The binder, a nanobody, covered a surface of a BrnT family toxin from Spirochaetaceae made up of a short helical stretch, the proline-containing loop that follows it, and parts of the nearby strands. All structures and outcomes reported here came from a structural model and remain predictions that no experiment has checked.

Target sequence: MIFEWDEKKNEINKSRHHISFEDARYVFADPFAVTRVDYNEEEPRWQIMGHIGTELLVLAVYAMRNRNGEEVIRIISARKATS

Starting nanobody sequence: QVQLVESGGGLVQAGGSLRLSCAASGRIDSDDQLGWFRQAQGKEREFVATIIWGGGPTYYTNSVKGRFTISRDDATNTVYLQMNSLKPEDTAIYYCAARSGLRIRIFNDPDAIDYWGQGTQVTVSS

Predicted starting complex, target first:
């Protein structure tokens, strides 16, 4: 699986939410993560909520792209999930 | 192509320990995900534990947290499952599982797995 993101958005996300997109991709390793459809007029989006390690519950927003016949996950934002 | 060969299963008394090994042949990339499933007689194959090959978080099903530890050895391309405080309910065939990369379909789904080992029997007597 290939991940991509806008590096400027990654820097903003690190500054605002203290989560890098490099680390946020690990939420896709959580066997108990849940997904749901999100909506954006420009592009279909999804949300995934899962843990990175034992303590950090993350909500990440992503889109799916096709690059040279390969599916790519584009990470748009990631933040600590609170109730 | 990846081939997975489990070993280390056997018969053990409740409260005892076993260490399962899964030797992987072929190329394993840093974002590949390996892990263990188990299947008790008459039940469906269920997720036990997973690790990201290159480093990162580990995950466990609730019934084994605090008792089982998944780890890896890069030098031998081997994943281990250290099973402590074993209970009769842990009796099952344990399968090593691997998939290429982190993917949208979650590791808990057996259909998301690209490669399976042959399985090794663990029997915990009371």
């Amino acid at each position: 699986m290939i991940f991509e993101w806008d590096e400027k958005k990654n820097e903003i996300n690190k500054s605002r939410h203290h989560i890098s997109f490099e680390d946020a991709r690990y939420v896709f390793a959580d066997p108990f993560a849940v997904t749901r459809v999100d909506y954006n007029e420009e592009e279909p989006r999804w949300q995934i909520m899962g843990h990175i390690g034992t303590e950090l519950l993350v909500l990440a927003v992503y889109a799916m792209r096709n690059r040279n016949g390969e599916e790519v996950i584009r990470i748009i934002s990631a933040r600590k999930a609170t109730s | 192509q990846v081939q997975l060969v489990e070993s280390g299963g056997g018969l053990v008394q409740a409260g005892g320990s076993l260490r399962l090994s899964c030797a992987a042949s072929g190329r394993i990339d840093s974002d590949d995900q390996l892990g263990w499933f188990r299947q008790a007689q008459g039940k469906e194959r269920e997720f036990v534990a997973t690790i990201i090959w290159g480093g990162g978080p580990t995950y466990y099903t609730n019934s084994v947290k605090g008792r089982f530890t998944i780890s890896r050895d890069d030098a031998t391309n081997t994943v281990y499952l250290q099973m402590n405080s074993l209970k009769p309910e842990d009796t099952a065939i344990y399968y090593c599982a691997a998939r290429s990369g982190l993917r949208i379909r979650i590791f808990n789904d057996p259909d998301a797995i690209d490669y399976w080992g042959q399985g090794t029997q663990v029997t915990v007597s009371s």

Residues are numbered sequentially along each chain, not by an antibody scheme. The target's helical stretch ran through Arg25, Tyr26, Phe28 and Ala29, and the loop through Asp30, Pro31 and Phe32. Each round mutated the best nanobody so far, termed the baseline, and was compared with it.

## Round 1: Ile104Phe

Ile104, in the binder's CDR3, lay against the target's strand residues Tyr62, Met64 and Ile73. Mutation to phenylalanine was predicted to be deleterious. The ring kept contact with Met64 and Ile73 but lost Tyr62, suggesting that a bulky, rigid side chain fitted this patch less well.

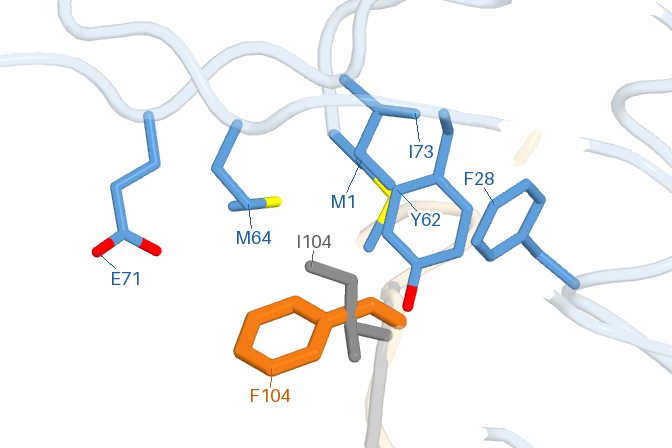
Ile104Phe near target Tyr62, Met64 and Ile73, with the old side chain in gray, the new one in orange and target residues in blue. In every panel, a dashed line is a polar contact in that particular model; a bond that most other predictions lack is treated as absent in the text.

## Round 2: Tyr59Phe

Tyr59 in CDR2 rested on target Ala29, Asp30, Pro31 and His51, and hydrogen-bonded to the backbone of Tyr26 and His51. Removing its hydroxyl was predicted to be neutral, and the baseline was kept. Phenylalanine gave up the hydrogen bonds but preserved the packing, so the ring probably supplied most of this position's contribution.

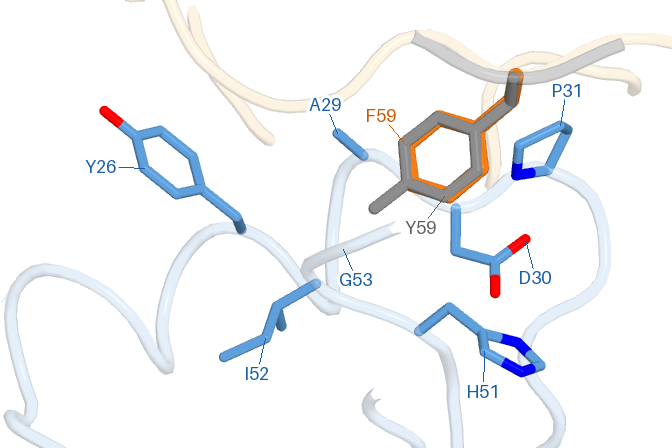
Tyr59Phe beside target Tyr26, Ala29, Asp30, Pro31 and His51.

## Round 3: Gln33Pro + Arg103Asn

Gln33 in CDR1 touched target Ala29 and hydrogen-bonded to its backbone, while Arg103 in CDR3 lay against target Met1. With both mutated, the modelled interface deteriorated.

Pro33, which has no side-chain hydrogen-bond donor, made no lasting contact, and Asn103 only grazed target Ile2, Phe28, Glu71 and Ile73. Binder Asp31 gained a hydrogen bond to target Tyr26, but binder Pro57 left target Ile52. Either mutation could have caused the loss.

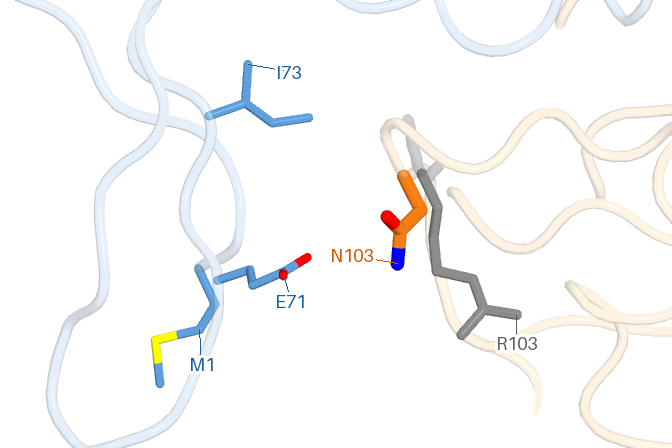
Arg103Asn near target Met1, Glu71 and Ile73.

## Round 4: Tyr59Arg

Arginine replaced the CDR2 ring that covered target Ala29 to Pro31 and His51. The result was a large predicted loss. The nanobody could not be placed on the target with confidence, so no new contacts could be assigned. A flexible, charged chain was probably a poor substitute for a flat aromatic surface.

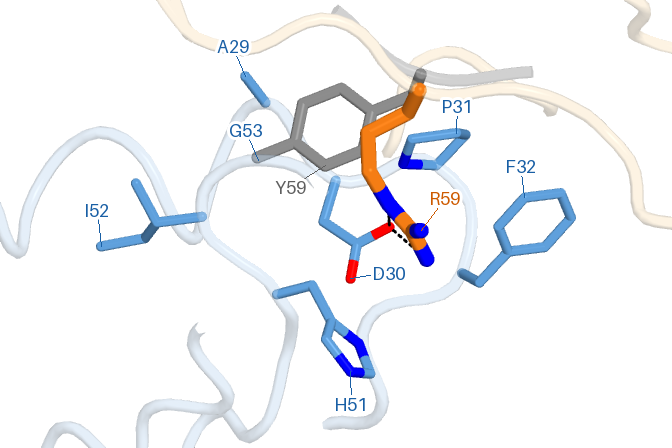
Tyr59Arg with target Ala29, Asp30, Pro31, Phe32 and His51.

## Round 5: Ile52Val

The binder's Ile52, in CDR2, contacted Tyr26 and Ala29 on the target helix. Shortening it to valine was predicted to be beneficial, and this design became the baseline. Val52 touched only Tyr26. The contacts alone did not explain the gain, although the smaller side chain may have let neighbouring residues settle more comfortably against the helix.

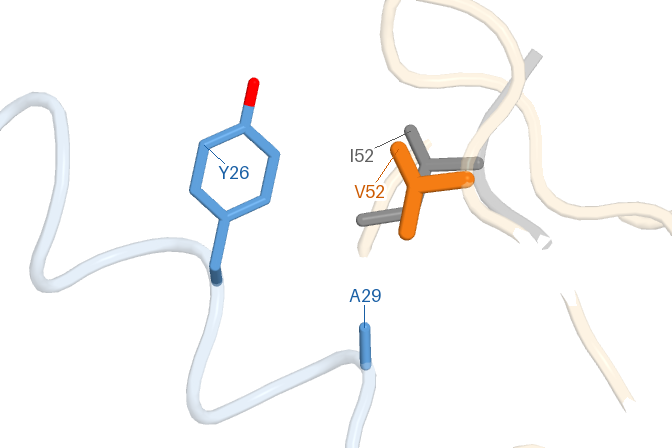
Ile52Val against target Tyr26 and Ala29.

## Round 6: Ser100Arg

Ser100 in CDR3 had no persistent contact with the target. Mutation to arginine left the modelled interface essentially unchanged and was not adopted. Despite its length, arginine found no steady partner either, consistent with a position outside the contact surface.

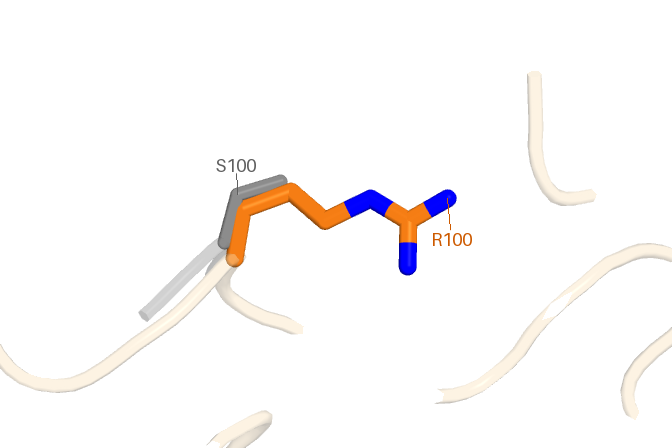
Ser100Arg, with no target residue close enough to be drawn.

## Round 7: Tyr59Arg

This mutation was repeated on the Val52 baseline, where Tyr59 covered target Ala29, Asp30, Pro31 and His51 and hydrogen-bonded to the His51 backbone. It was predicted to be strongly deleterious.

This time arginine formed a salt bridge with target Asp30 and lay along Pro31, Phe32 and His51, but the Ala29 contact and the backbone hydrogen bond were gone. Since phenylalanine had been tolerated without such bonds, the missing ring was the likelier cause, and the charge pair apparently could not compensate.

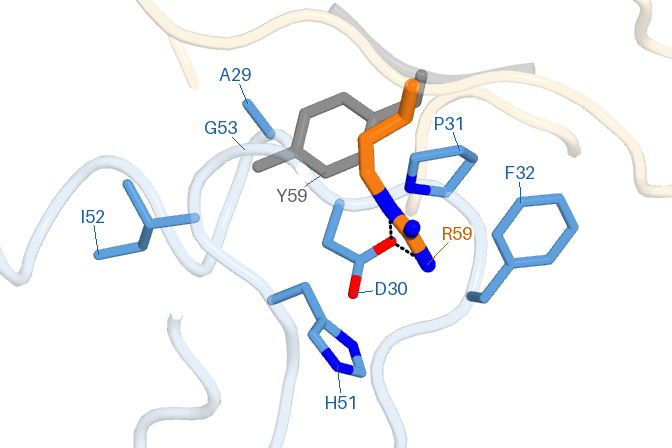
Tyr59Arg near target Asp30, Pro31, Phe32 and His51.

## Round 8: Leu102Val

Leu102 in CDR3 sat among target Phe3, Arg25, Tyr26 and Ala29. With valine in its place, the modelled interface deteriorated sharply. Val102 kept Phe3 and Ala29 and picked up Phe28, but no longer reached Arg25 or Tyr26. A shorter side chain, branched next to the backbone, probably filled this largely hydrophobic site incompletely.

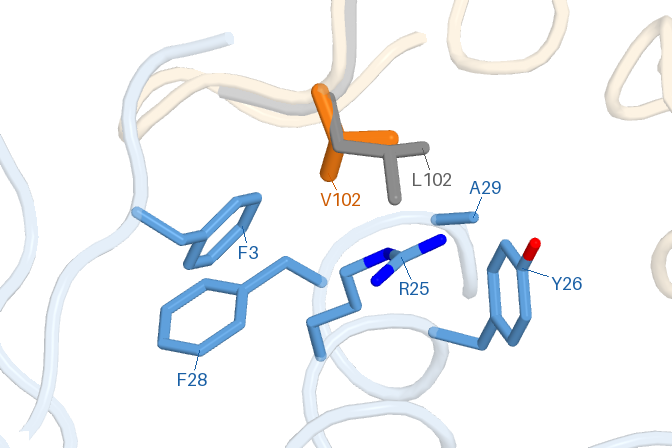
Leu102Val among target Phe3, Arg25, Tyr26, Phe28 and Ala29.

## Round 9: Ser100Glu

Ser100, which stood clear of the target, was mutated to glutamate. Neither a gain nor a loss was predicted, and serine stayed. Glutamate also made no lasting contact. Tolerance of either charge suggested that this position had little influence on the interface.

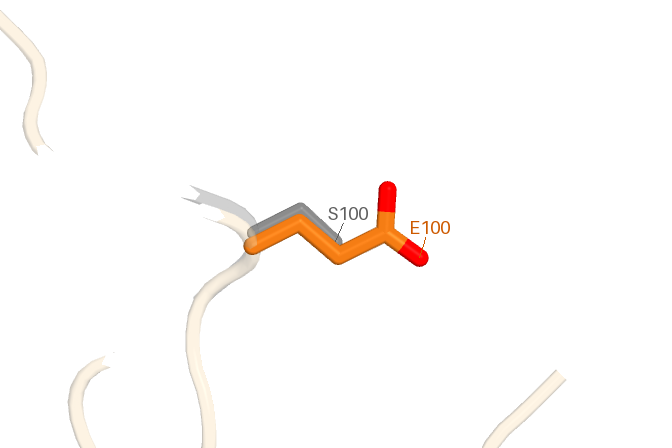
Ser100Glu, with no target residue within drawing range.

## Round 10: Ile104Gln

In the current baseline, Ile104 touched target Met64 and Ile73. Glutamine produced a predicted gain and was carried forward.

Gln104 lay against target Trp46, Tyr62 and Met64 and formed a hydrogen bond with Tyr62. Its slender chain could pack against nonpolar groups while presenting a polar tip to the tyrosine. That combination, unavailable to isoleucine or phenylalanine, probably suited this patch better than hydrophobic bulk.

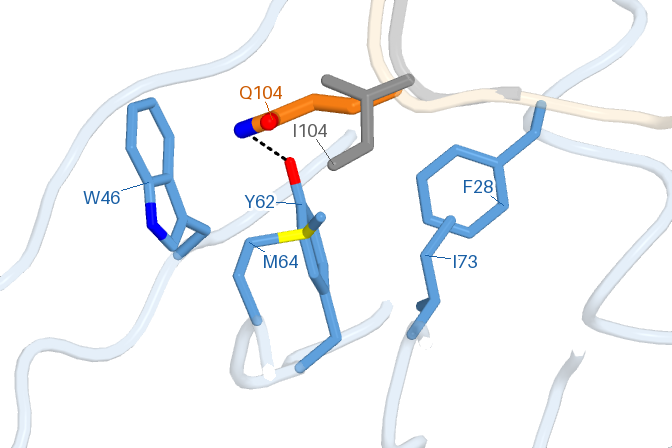
Ile104Gln beside target Trp46, Tyr62, Met64 and Ile73.

## Round 11: Thr50Met

Thr50 in CDR2 rested on target Pro31. Lengthening it to methionine was predicted to be highly deleterious.

Met50 contacted Ala29 instead, and binder Gln33 lost both its packing and its hydrogen bond there. Binder Pro57 also left target Tyr26. New contacts from binder Asp31 to target Tyr26 and from binder Leu102 to target Phe28 did not offset these changes. The longer side chain appeared to crowd Gln33 out of its place.

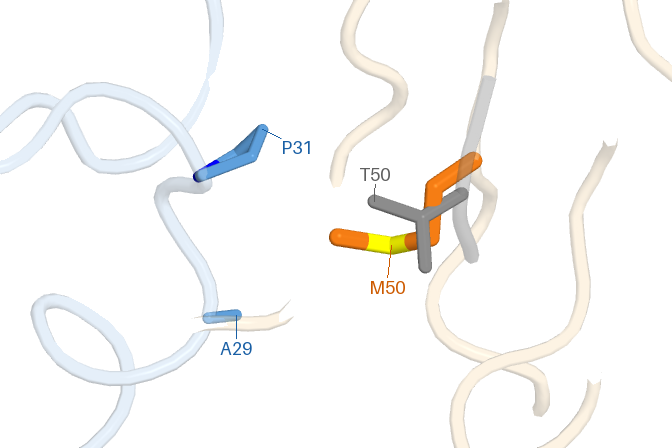
Thr50Met next to target Ala29 and Pro31.

## Round 12: Arg99Thr

Arg99 in CDR3 hydrogen-bonded to the backbone of target Phe28 in this baseline. Its mutation to threonine gave a predicted loss. Thr99 had no stable contact with the target. Although it can donate a hydrogen bond, threonine was probably too short to span the distance that arginine had bridged.

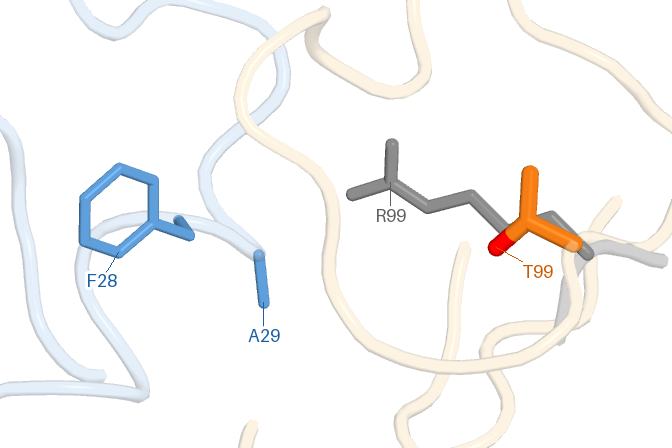
Arg99Thr near target Phe28 and Ala29.

## Round 13: Leu102Ile

Leu102, lodged among target Phe3, Arg25, Tyr26 and Ala29, was exchanged for its isomer. The modelled interface deteriorated markedly.

Like valine, isoleucine lost target Arg25 and gained Phe28, although it retained Tyr26. Binder Arg99 also lost its hydrogen bond to the Phe28 backbone. Because the side-chain volume was unchanged, shape was the likely problem, with branching next to the backbone common to both replacements.

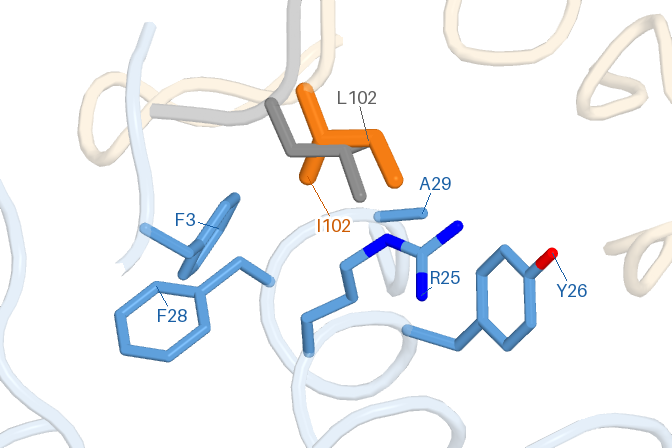
Leu102Ile with target Phe3, Arg25, Tyr26, Phe28 and Ala29.

## Round 14: Ser100Arg + Ile106Ser

Both positions lay in CDR3, where Ser100 made no steady contact and Ile106 leaned on target Pro31. The pair was predicted to be beneficial, and both mutations entered the baseline.

Arg100 remained without a partner, whereas Ser106 hydrogen-bonded to the backbone of Pro31. A small hydroxyl-bearing side chain can satisfy an exposed carbonyl, which isoleucine cannot. Ser100Arg alone had been neutral on an earlier baseline, making serine the likelier source of the gain, though Ile106Ser was not tested separately.

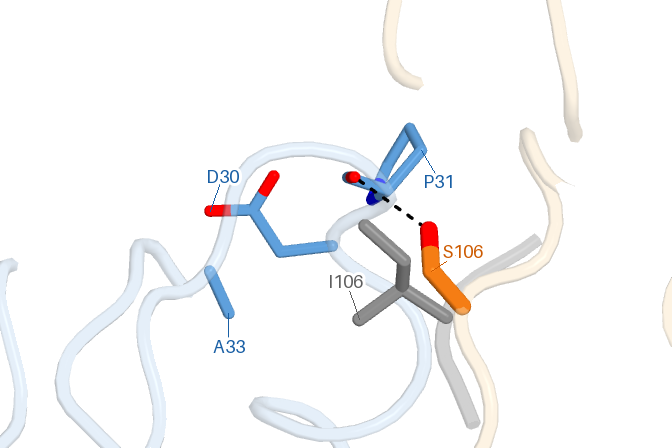
Ile106Ser beside target Asp30, Pro31 and Ala33.

## Round 15: Gln33Asn + Asn108Tyr

Gln33 in CDR1 and Asn108 in CDR3 touched target Ala29 and Pro31, respectively, and each hydrogen-bonded to its partner's backbone. Mutating them together led to a large predicted loss.

The model gave no reliable placement of the nanobody. The shorter amide at position 33 may have fallen short of Ala29, or the ring at position 108 may have been too bulky beside Pro31. These effects could not be separated.

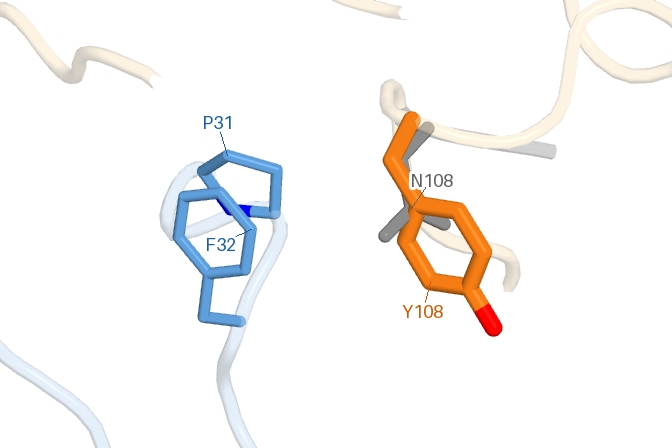
Asn108Tyr near target Pro31 and Phe32.

## Round 16: Leu102Ile

Isoleucine was tried again on the baseline carrying Arg100 and Ser106, in which Leu102 still contacted target Phe3, Arg25, Tyr26 and Ala29. The mutation was predicted to be deleterious, though by a smaller margin than in round 13.

Ile102 again traded Arg25 for Phe28, and binder Arg99 again lost its backbone hydrogen bond. Binder Tyr59 gained one to the backbone of target Tyr26. The recurring pattern supported a preference for leucine's shape.

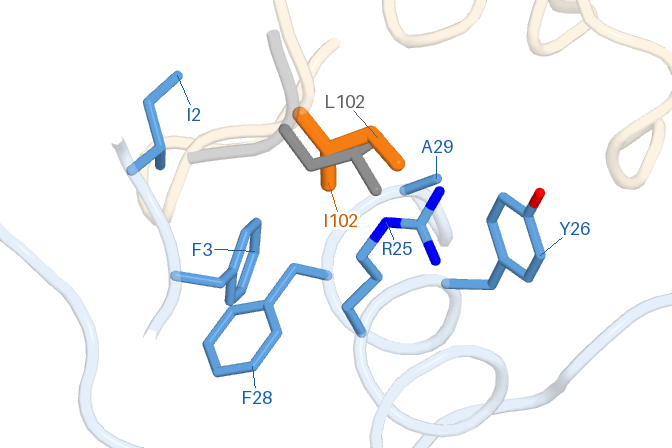
Leu102Ile surrounded by target Ile2, Phe3, Arg25, Tyr26, Phe28 and Ala29.

## Round 17: Arg99Phe

Phenylalanine replaced the CDR3 arginine that hydrogen-bonded to the backbone of target Phe28. The modelled interface deteriorated severely.

Phe99 made no persistent contact. Binder Gln33 lost its hydrogen bond to target Ala29, binder Leu102 left that same residue, and binder Thr50 left target Pro31. Meanwhile, binder Tyr59 gained target Gly53 and a hydrogen bond to the Tyr26 backbone, and binder Tyr60 reached target Thr54. Like threonine, phenylalanine failed to replace arginine's hydrogen bond, and its bulk may also have shifted the nanobody.

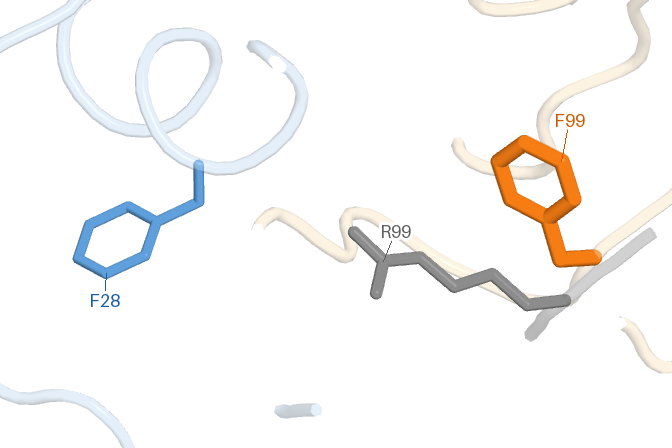
Arg99Phe beside target Phe28.

## The final design

The best design was that of round 14, carrying Ile52Val + Ser100Arg + Ile104Gln + Ile106Ser. It showed a large predicted gain over the starting nanobody, and its interface was modelled with confidence.

Final nanobody sequence: QVQLVESGGGLVQAGGSLRLSCAASGRIDSDDQLGWFRQAQGKEREFVATIVWGGGPTYYTNSVKGRFTISRDDATNTVYLQMNSLKPEDTAIYYCAARRGLRQRSFNDPDAIDYWGQGTQVTVSS

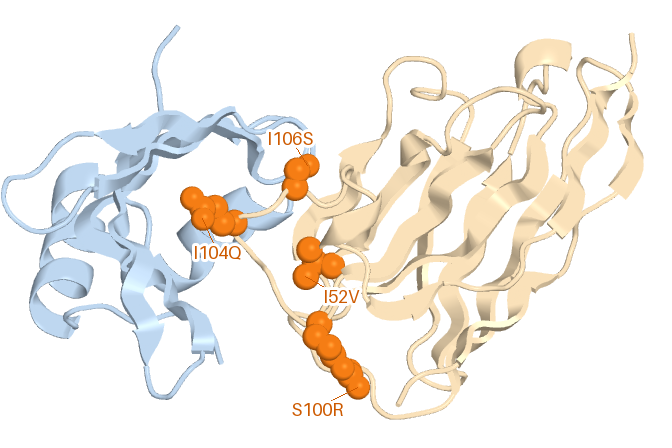
The final complex, with the target in pale blue, the binder in pale orange and side chains that differ from the start as orange spheres.

## What the target wants from a binder

The predictions favored close-fitting side chains over the target's helix and adjoining loop. In the binder, these were leucine at 102 among target Phe3, Arg25, Tyr26 and Ala29, an aromatic ring at 59 over Ala29 to Pro31 and His51, and compact residues at 50 and 52, with threonine on Pro31 and valine on Tyr26. Binder Phe47 on target Pro31 and Phe32, binder Pro57 on target Tyr26 and Ile52, and the salt bridge from binder Asp31 to target Arg25 persisted in the final design, but none of these binder residues was mutated.

The model also favored polar side chains able to reach the target's exposed backbone: Arg99 to Phe28, Gln33 to Ala29, and Ser106 and Asn108 to Pro31. Of these, only position 99 was varied alone. Facing the strands, glutamine at binder position 104 was preferred, hydrogen-bonding to target Tyr62, while position 100 tolerated either charge.

The predictions argued against valine or isoleucine at 102, arginine at 59, methionine at 50, phenylalanine at 104, and threonine or phenylalanine at 99. On this surface, added bulk or a new salt bridge counted for less in the model than matching the local shape and satisfying nearby polar groups.